# Substitutions in an antibody Fv against a HicB-like antitoxin

The target is a bacterial protein containing the HicB-like antitoxin domain of a toxin-antitoxin system, and the sequence used may cover only one domain.

Target sequence: MGKTRAYKVIFEPAEEGGYTVYVPSLPGCISEGDTYEEALANVKEAIKGWIEVSEQFGDEIPQSDVIVDVVEISLSDEQTA

Starting Fv: VH: QVQLVESGGGVVQPGRSLRLSCAASGFTFSNNHMHWIRQSPGKGLEWVAIILFGGGKKYYADSVKGRFTISRDNSKNTLYLQMNSLRAEDTAVYYCAKLKPYFRGSSKAMDVWGQGTTVTVSS VL: DIQMTQSPSTLSTSVGDRVTITCRASQSVDDKLAWYQQKPGKAPKLLIYKASSLESGVPSRFSGSGSGTEFTLTISSLQPDDFATYYCQQEAKGYTFGQGTKLEIK

Here is the predicted structure of the unmutated complex.
């Protein structure tokens, strides 16, 4: 039975369509796909590859402990561009 | 055609610096971890460094830590090795290599190597 | 650091012979072992990965076996193109290569 780990990921829509996905807790762990489902599958494989090398060299594997929140601010009508 | 081409080797005096480049083509460079390996008559094949596909982690052999820096520019499909404070024992043919594509159950074996570039450190 | 020791260092043999090269690790590497072939003036070429899996395009006369600390590369019937130096490499903890086995014409 394998261990399940969870990582928060950020999907960014690409200009040509599809998505770029990155993993905040894993520096440089990025992937992409033409659809959400493809990008999700690809980032899972990227995470596994990232972790596998860290384990190979005996590094501690970062945990996904980032917090995502929404902050509301007020801007004056004169703040444009 | 997957291809890796190293450049930047030469003859230098101890204490000097060199920068090696590895131009990649025929595969999605940004999806691959990249390595430098060197080979000398005295030490045979010796792994030097790895950089992960996104550039976020790097690891070095103890013999080069603090002197060598691996880096990559994914927009140019190019891998680099900055070699500072060179010593006679750094004399070798330097290869860049990629791992087999990462998929579940994939090996970390180095399936494509460049032809190598020669670095000679002598006084 | 995991040391990899190959034996023999040099092997003199003839076309058609069955060749066996051994690689021993100083501690267990499970199945995380690769074999490479290198000819003079050329980069190493991957033959076997994960101890026993044959790389695409490699002739079936090559085979690998073993796990843990003892590994074997076998060439079932040696061909003229097979005279080269062979290296094992572990990928369990970092990367370490064996010192090589040179296969020469008898």
């Amino acid at each position: 039975m394998g261990k399940t780990r969870a990582y928060k990921v950020i999907f960014e829509p690409a200009e040509e369509g599809g998505y770029t996905v990155y993993v905040p807790s894993l520096p440089g762990c990025i992937s992409e796909g033409d659809t959400y489902e493809e990008a999700l599958a690809n980032v899972k494989e990227a995470i596994k590859g990232w972790i596998e090398v860290s384990e190979q060299f005996g590094d501690e594997i970062p945990q996904s402990d980032v917090i995502v929140d929404v902050v509301e601010i007020s801007l004056s009508d004169e703040q444009t561009a | 055609q997957v291809q890796l081409v190293e450049s930047g080797g030469g003859v230098v005096q101890p204490g000097r610096s060199l920068r090696l480049s590895c131009a990649a083509s025929g595969f999605t460079f940004s999806n691959n971890h990249m390595h430098w390996i060197r080979q000398s008559p005295g030490k045979g094949l010796e792994w030097v460094a790895i950089i992960l596909f996104g550039g976020g982690k790097k690891y070095y052999a103890d013999s080069v830590k603090g002197r060598f820096t691996i880096s990559r520019d994914n927009s140019k499909n190019t891998l680099y090795l900055q070699m500072n404070s060179l010593r006679a024992e750094d004399t070798a043919v330097y290869y860049c290599a990629k791992l087999k594509p990462y998929f579940r159950g994939s090996s970390k074996a180095m399936d494509v190597w460049g032809q190598g570039t020669t670095v000679t450190v002598s006084s | 650091d995991i040391q990899m020791t190959q034996s023999p260092s040099t092997l003199s043999t003839s076309v058609g012979d069955r060749v066996t090269i051994t690689c021993r690790a100083s501690q267990s590497v499970d199945d995380k072992l690769a074999w490479y072939q290198q000819k003079p003036g050329k980069a190493p070429k991957l033959l076997i990965y994960k101890a026993s899996s044959l790389e695409s395009g490699v002739p079936s006369r090559f085979s690998g076996s073993g796990s843990g600390t003892e590994f074997t590369l076998t060439i079932s019937s040696l061909q003229p193109d097979d005279f080269a130096t062979y290296y094992c490499q572990q990928e369990a903890k970092g990367y370490t290569f064996g010192q090589g086995t040179k296969l020469e014409i008898k």

The site centres on a helical stretch from Asn42 to Phe57, flanked by Pro27 to Ser31 and by Asp59. Target residues carry no prefix, while H: and L: mark the binder's heavy and light chains, each numbered sequentially. All structures and changes in binding come from computation, and none from experiment. Each variant is built on and compared with the reference, the best design so far.

## H:glycine 54 to serine and L:tyrosine 95 to histidine

This pair is predicted to impair binding severely. In the starting design, H:Gly54 in CDR-H2 grazes Gly28, while L:Tyr95 in CDR-L3 hydrogen-bonds to Gln56 and rests against Gln56 and Phe57. The variant cannot be placed reliably on the target, so its contacts are unknown.

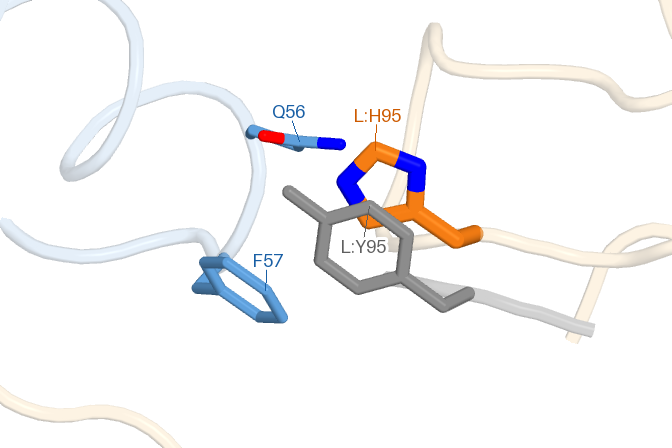
L:tyrosine 95 to histidine, with the old side chain gray, the new one orange, and target Gln56 and Phe57 blue. Each close-up shows one of several predicted models, with close polar atoms joined by dashes; only those that persist from model to model count as bonds in the text.

## H:glycine 54 to leucine and L:glycine 94 to alanine

Computed binding goes down. The backbone of L:Gly94 hydrogen-bonds to Gln56 in the reference. Adding side chains at these glycines may crowd the interface or restrict the loops, but the modelled complex is too uncertain to tell.

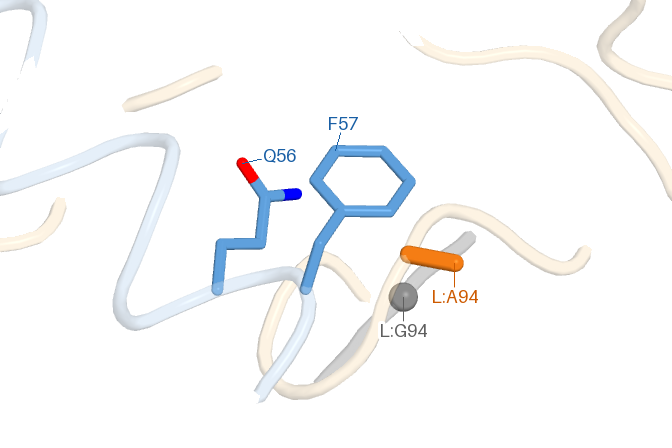
L:glycine 94 to alanine, beside Gln56 and Phe57.

## H:proline 101 to serine, H:phenylalanine 103 to tyrosine and L:lysine 93 to tyrosine

The predicted effect is positive, and this variant becomes the reference. In CDR-H3, H:Tyr103 lies against Glu45 and Ala46, where phenylalanine only brushed Glu45, although H:Arg104 loses its backbone hydrogen bond to Glu45. Before and after, H:101 has no stable contact and L:93 only skims Gln56. Closer packing on the helix may help, but no substitution is isolated.

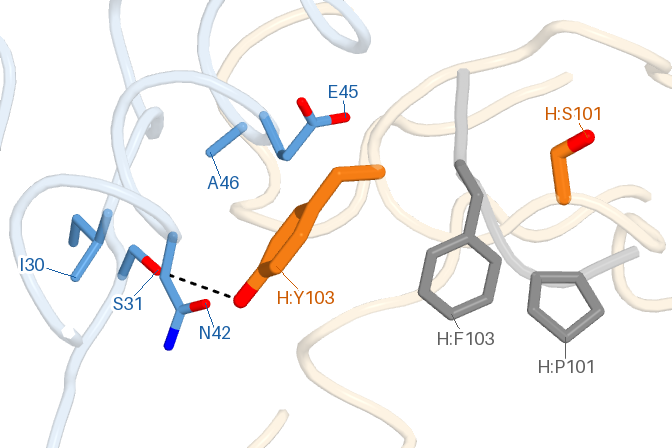
H:phenylalanine 103 to tyrosine and H:proline 101 to serine, overlaid on the new pose with Asn42, Glu45 and Ala46.

## H:asparagine 32 to tyrosine, H:lysine 57 to asparagine and H:tyrosine 103 to phenylalanine

These substitutions are predicted to impair binding. In CDR-H2, H:Asn57 still meets Trp50 but, being neutral, loses the lysine's salt bridge to Asp59. That is the likeliest cause, since H:Phe103 keeps the tyrosine's contacts and H:32 in CDR-H1 has no lasting contact in either form.

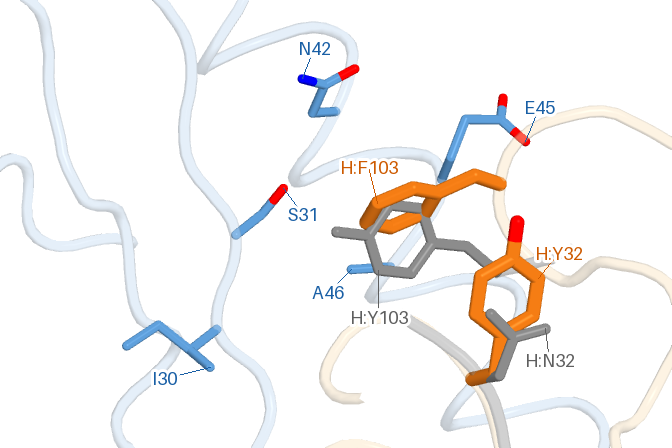
H:tyrosine 103 to phenylalanine and H:asparagine 32 to tyrosine, with Asn42, Glu45 and Ala46.

## H:phenylalanine 53 to isoleucine and H:tyrosine 103 to asparagine

Computed binding goes down sharply. The CDR-H2 ring of H:Phe53 spans Cys29, Ala46 and Trp50, whereas isoleucine reaches only Ala46. H:Asn103 leaves Glu45 and Ala46 and just grazes Lys48. The H:His33 contact with Val53 and the H:Lys108 salt bridge to Glu52 also disappear, suggesting a wider loosening.

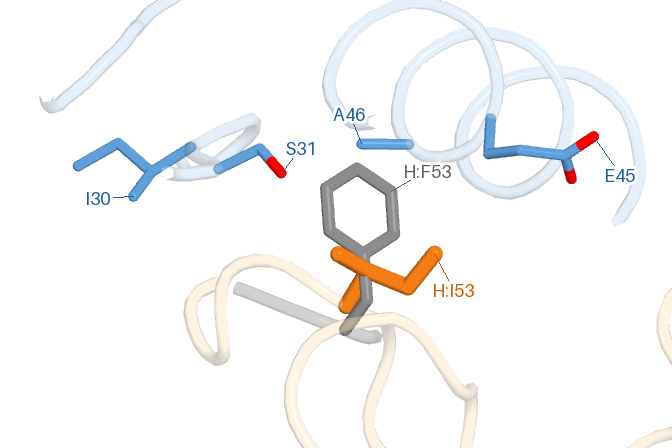
H:phenylalanine 53 to isoleucine, overlaid on the new pose with Ile30, Glu45 and Ala46.

## H:glycine 56 to isoleucine and H:arginine 104 to lysine

The pair is predicted to improve binding and is carried forward. H:Ile56 gives CDR-H2 a hydrophobic side chain against Pro27 and Gly28, which glycine hardly reached. H:Arg104 lay against Glu45 and the like-charged Lys48, whereas lysine contacts Ala46 and hydrogen-bonds to the Ile30 backbone. H:Tyr103 shifts from Ala46 to Asn42, and H:Lys108 loses its salt bridge to Glu52. Added packing and reduced repulsion could both contribute.

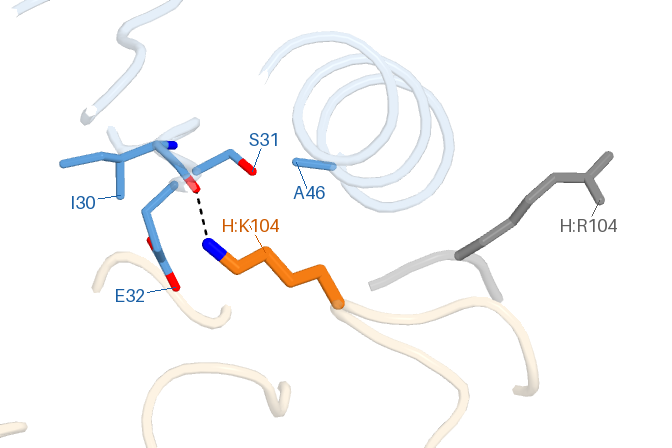
H:arginine 104 to lysine, overlaid on the new pose with Ile30, Ser31 and Ala46.

## H:tyrosine 59 to glycine and L:tyrosine 95 to phenylalanine

The predicted effect is strongly negative. In the reference, H:Tyr59 of CDR-H2 covers Val53, Phe57 and Asp59 and hydrogen-bonds to Ser54 and Asp59. Glycine removes that side chain, and L:Phe95 lacks a hydroxyl to offer Gln56. No dependable pose emerges, and either loss could matter.

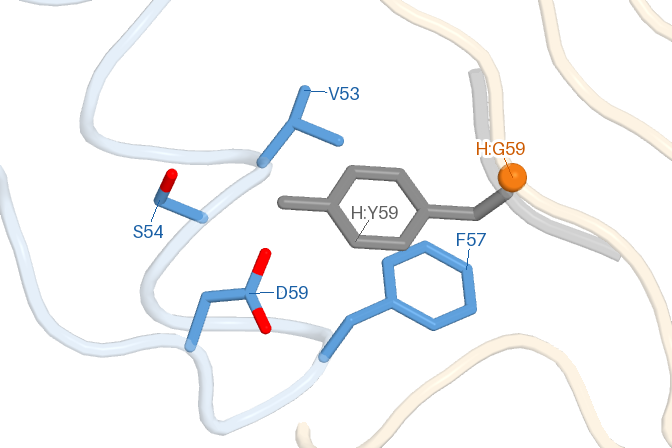
H:tyrosine 59 to glycine, overlaid on the earlier pose with Val53, Ser54, Phe57 and Asp59.

## H:lysine 104 to serine and L:glutamate 91 to leucine

Computed binding goes up, making this the new reference. H:Ser104 gives up Ile30 and Ala46 and only brushes Glu52, but the backbones of H:Gly105 and H:Ser106 now hydrogen-bond to that glutamate. H:Tyr103 returns from Asn42 to Ala46. L:Leu91 keeps the backbone bond to Gln56, while H:Lys108 and L:Gly94 each shed an interaction there. A small residue may let CDR-H3 settle against the helix, though removing the light-chain charge could also help.

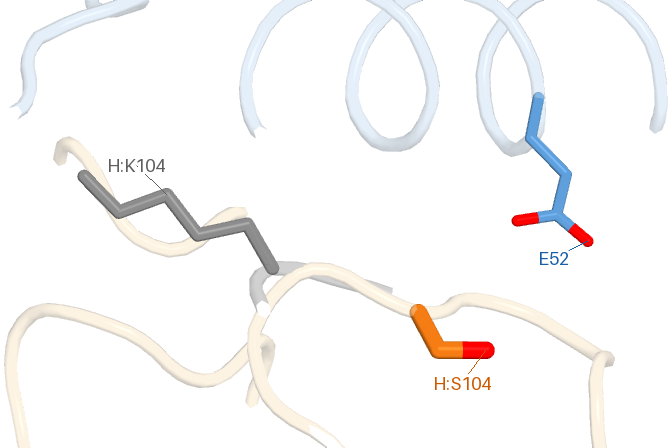
H:lysine 104 to serine, overlaid on the new pose with Glu52.

## H:tyrosine 103 to serine and H:serine 104 to histidine

This variant is predicted to impair binding. H:Ser103 loses the ring's hold on Glu45 and Ala46, and H:His104 offers only a glancing contact with Glu45. The backbone bonds from H:Gly105 and H:Ser106 to Glu52 vanish, and a new bond from H:His33 to the Gly49 backbone apparently does not compensate.

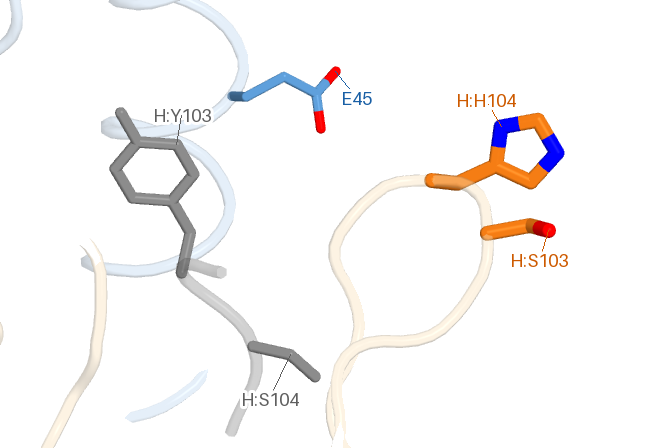
H:tyrosine 103 to serine and H:serine 104 to histidine, overlaid on the new pose with Glu45.

## H:phenylalanine 53 to arginine, H:isoleucine 56 to valine and H:serine 106 to threonine

Computed binding falls steeply. H:Arg53 retains only Ala46, and its charge probably suits this nonpolar patch poorly. H:Val56 preserves contact with Pro27 and Gly28, but H:Thr106 loses the serine's hydrogen bonds to Glu52, and H:Tyr103 leaves Ala46.

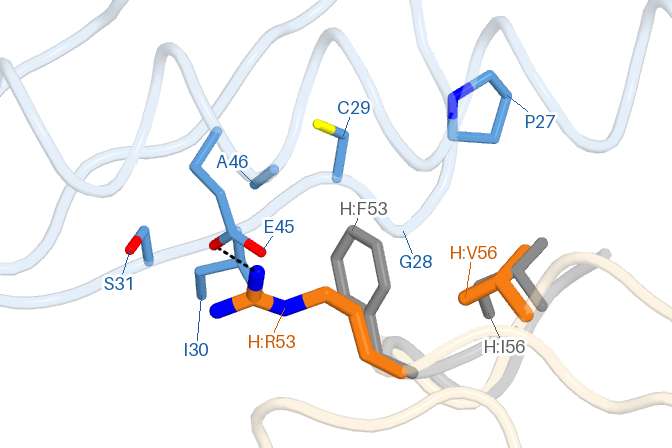
H:phenylalanine 53 to arginine and H:isoleucine 56 to valine, with Pro27, Gly28, Cys29 and Ala46.

## H:tyrosine 59 to arginine, H:serine 106 to threonine and L:glycine 94 to serine

The predicted effect is negative. H:Arg59 keeps Phe57 and forms a salt bridge with Asp59 but loses Val53. H:Thr106 again forfeits the Glu52 bonds, and H:Phe53 leaves Trp50. These losses seem to outweigh new contacts from L:Ser94 to Phe57 and from H:Lys57 to Ser54.

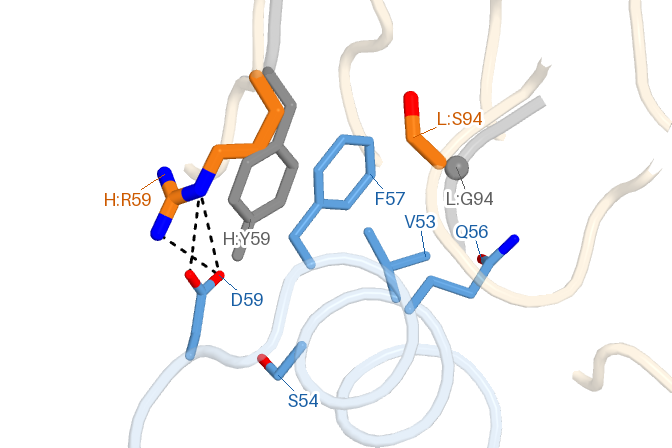
H:tyrosine 59 to arginine and L:glycine 94 to serine, with Val53, Gln56, Phe57 and Asp59.

## H:phenylalanine 53 to serine and H:glycine 54 to asparagine

Together these are predicted to impair binding greatly. Serine is probably too small and polar to replace the ring at Cys29, Ala46 and Trp50, and asparagine may crowd the loop near Gly28. The variant has no reliable pose against which to check either idea.

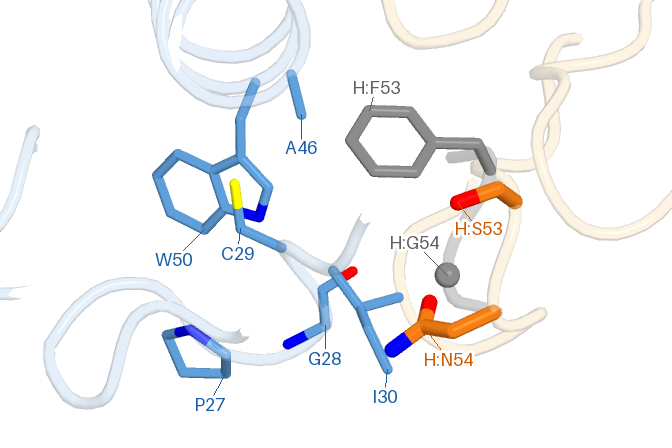
H:phenylalanine 53 to serine and H:glycine 54 to asparagine, with Gly28, Cys29, Ala46 and Trp50.

## H:phenylalanine 53 to tyrosine and L:glycine 94 to histidine

Computed binding goes far down. H:Tyr53 keeps Cys29 and Ala46 and hydrogen-bonds to the Ala46 backbone, but loses Trp50. L:His94 exchanges the backbone bond to Gln56 for contact with Phe57, which L:Tyr93 also reaches, and H:Gly105 releases Glu52. Extra bulk at either position may displace the loops.

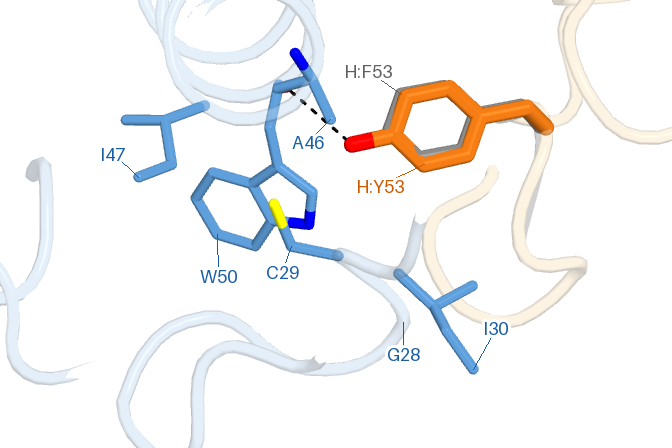
H:phenylalanine 53 to tyrosine, among Cys29, Ala46 and Trp50.

## H:tyrosine 103 to glutamine and L:glycine 94 to serine

This combination has a negative predicted effect. H:Gln103 merely skims Asn42 and Glu45, and H:Ser106 loses its bonds to Glu52. L:Ser94 adds contact with Phe57 and still bonds to Gln56, though no longer backbone to backbone. As with H:Ser103, losing the ring may unsettle CDR-H3.

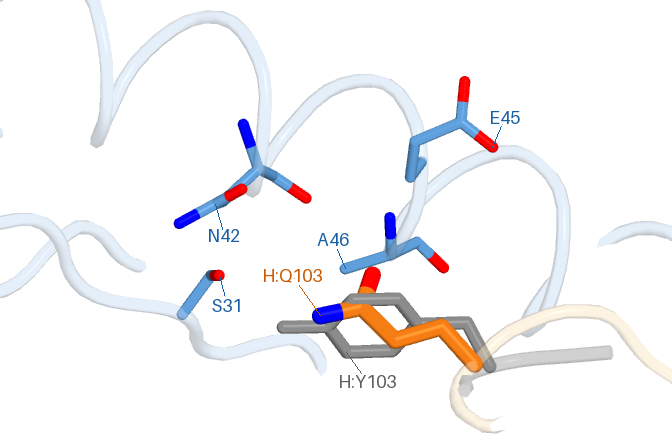
H:tyrosine 103 to glutamine, near Asn42, Glu45 and Ala46.

## H:isoleucine 56 to glycine and H:glycine 105 to proline

A large drop in computed binding follows. H:Gly56 gives up the packing against Pro27 and Gly28. H:Pro105 has no backbone NH to donate, consistent with its lost bond to Glu52. H:Phe53 also separates from Cys29 and Trp50, and H:His33 from Val53.

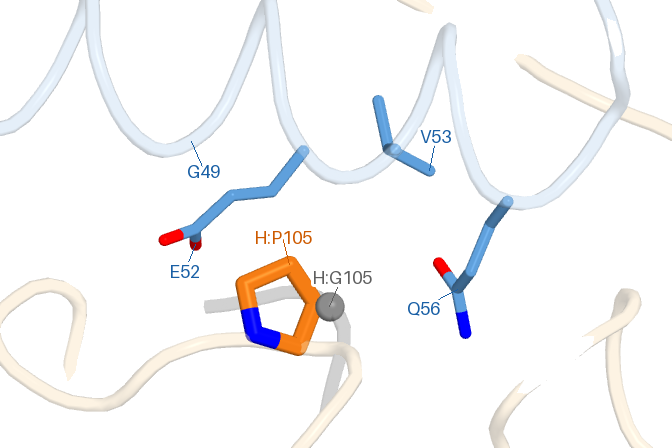
H:glycine 105 to proline, beside Gly49, Glu52, Val53 and Gln56.

## H:tyrosine 103 to phenylalanine and L:tyrosine 93 to lysine

Predicted binding is essentially unchanged, and the reference stays. H:Phe103 sits against Glu45 and Ala46 as tyrosine does, and L:93 remains at the fringe of Gln56. This suggests that the ring at H:103 matters more than its hydroxyl.

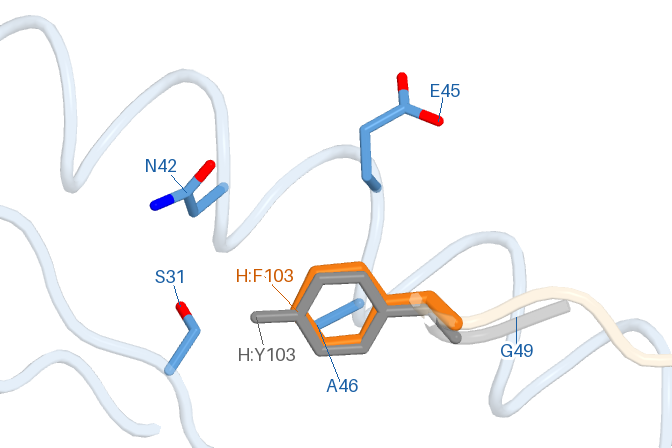
H:tyrosine 103 to phenylalanine, near Glu45, Ala46 and Gly49.

## H:tyrosine 59 to serine and L:tyrosine 95 to asparagine

These substitutions are predicted to impair binding severely. H:Ser59 keeps Phe57 but loses Val53 and Asp59, while L:Asn95 loses the Gln56 hydrogen bond and scarcely reaches Gln56 or Phe57. Other residues gain contacts with Gln56 and Asp59, but apparently cannot stand in for the tyrosines.

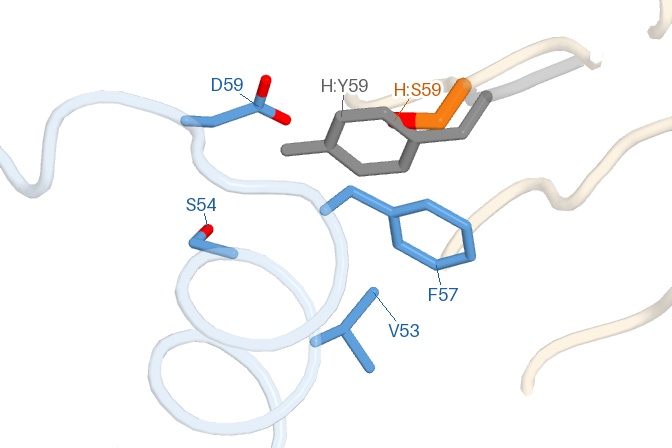
H:tyrosine 59 to serine, with Val53, Ser54, Phe57 and Asp59.

## H:tyrosine 59 to alanine and H:glycine 105 to serine

The predicted effect is large and negative. H:Ala59 retains only Phe57, H:Ser105 loses the backbone bond to Glu52, and the H:Ser106 side chain also lets go of that glutamate. Damage at either position could explain the result.

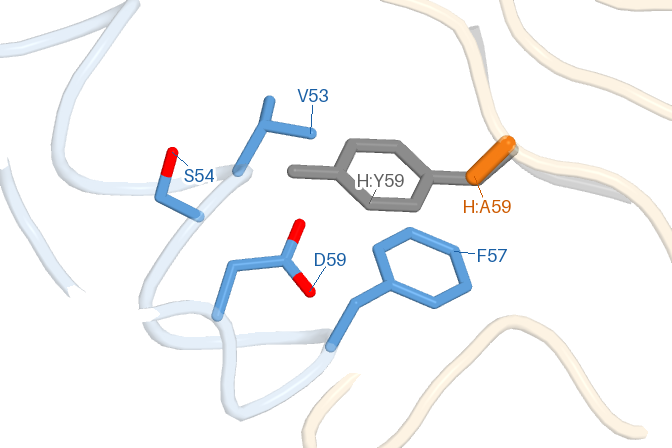
H:tyrosine 59 to alanine, with Val53, Ser54, Phe57 and Asp59.

## The resulting design and the target's preferences

The best design carries H:Ile56, H:Ser101, H:Tyr103, H:Ser104, L:Leu91 and L:Tyr93. Its predicted binding is far better than that of the starting Fv, and its interface is modelled with confidence.

Final Fv: VH: QVQLVESGGGVVQPGRSLRLSCAASGFTFSNNHMHWIRQSPGKGLEWVAIILFGGIKKYYADSVKGRFTISRDNSKNTLYLQMNSLRAEDTAVYYCAKLKSYYSGSSKAMDVWGQGTTVTVSS VL: DIQMTQSPSTLSTSVGDRVTITCRASQSVDDKLAWYQQKPGKAPKLLIYKASSLESGVPSRFSGSGSGTEFTLTISSLQPDDFATYYCQQLAYGYTFGQGTKLEIK

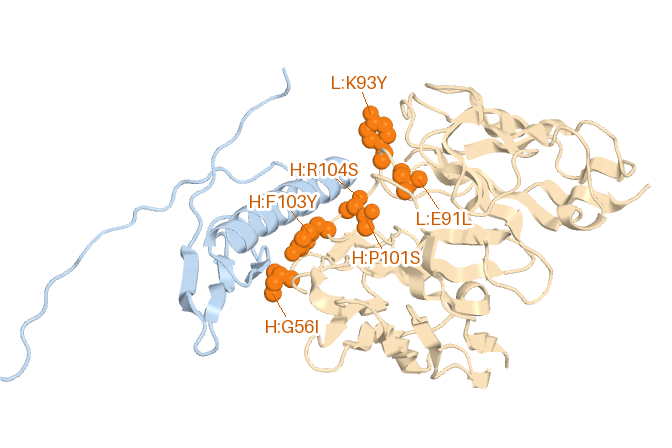
The final complex, with the target pale blue, the binder pale orange and side chains that differ from the start as orange spheres.

Because every variant combines substitutions, preferences at single positions are inferences. The predictions favor aromatic side chains along the target helix: phenylalanine at H:53 against Cys29, Ala46 and Trp50, and tyrosine or phenylalanine at H:103 over Glu45 and Ala46. Tyrosines at H:59 and L:95 both meet Phe57 while hydrogen-bonding to Asp59 and Gln56, respectively. An aliphatic side chain at H:56 extends the packing to Pro27 and Gly28. H:His33, H:Trp47, H:Ile50 and H:Leu52 complete the surface against Trp50, Val53 and Phe57 but are untested.

Around this core, the predictions favor lysine at H:57 opposite Asp59 and a small Ser-Gly-Ser stretch at H:104 to H:106 that presents hydrogen-bond donors to Glu52. They disfavor variants that replace the interface rings with small, polar or charged side chains, add side chains at H:Gly54, H:Gly105 or L:Gly94, or place threonine at H:106.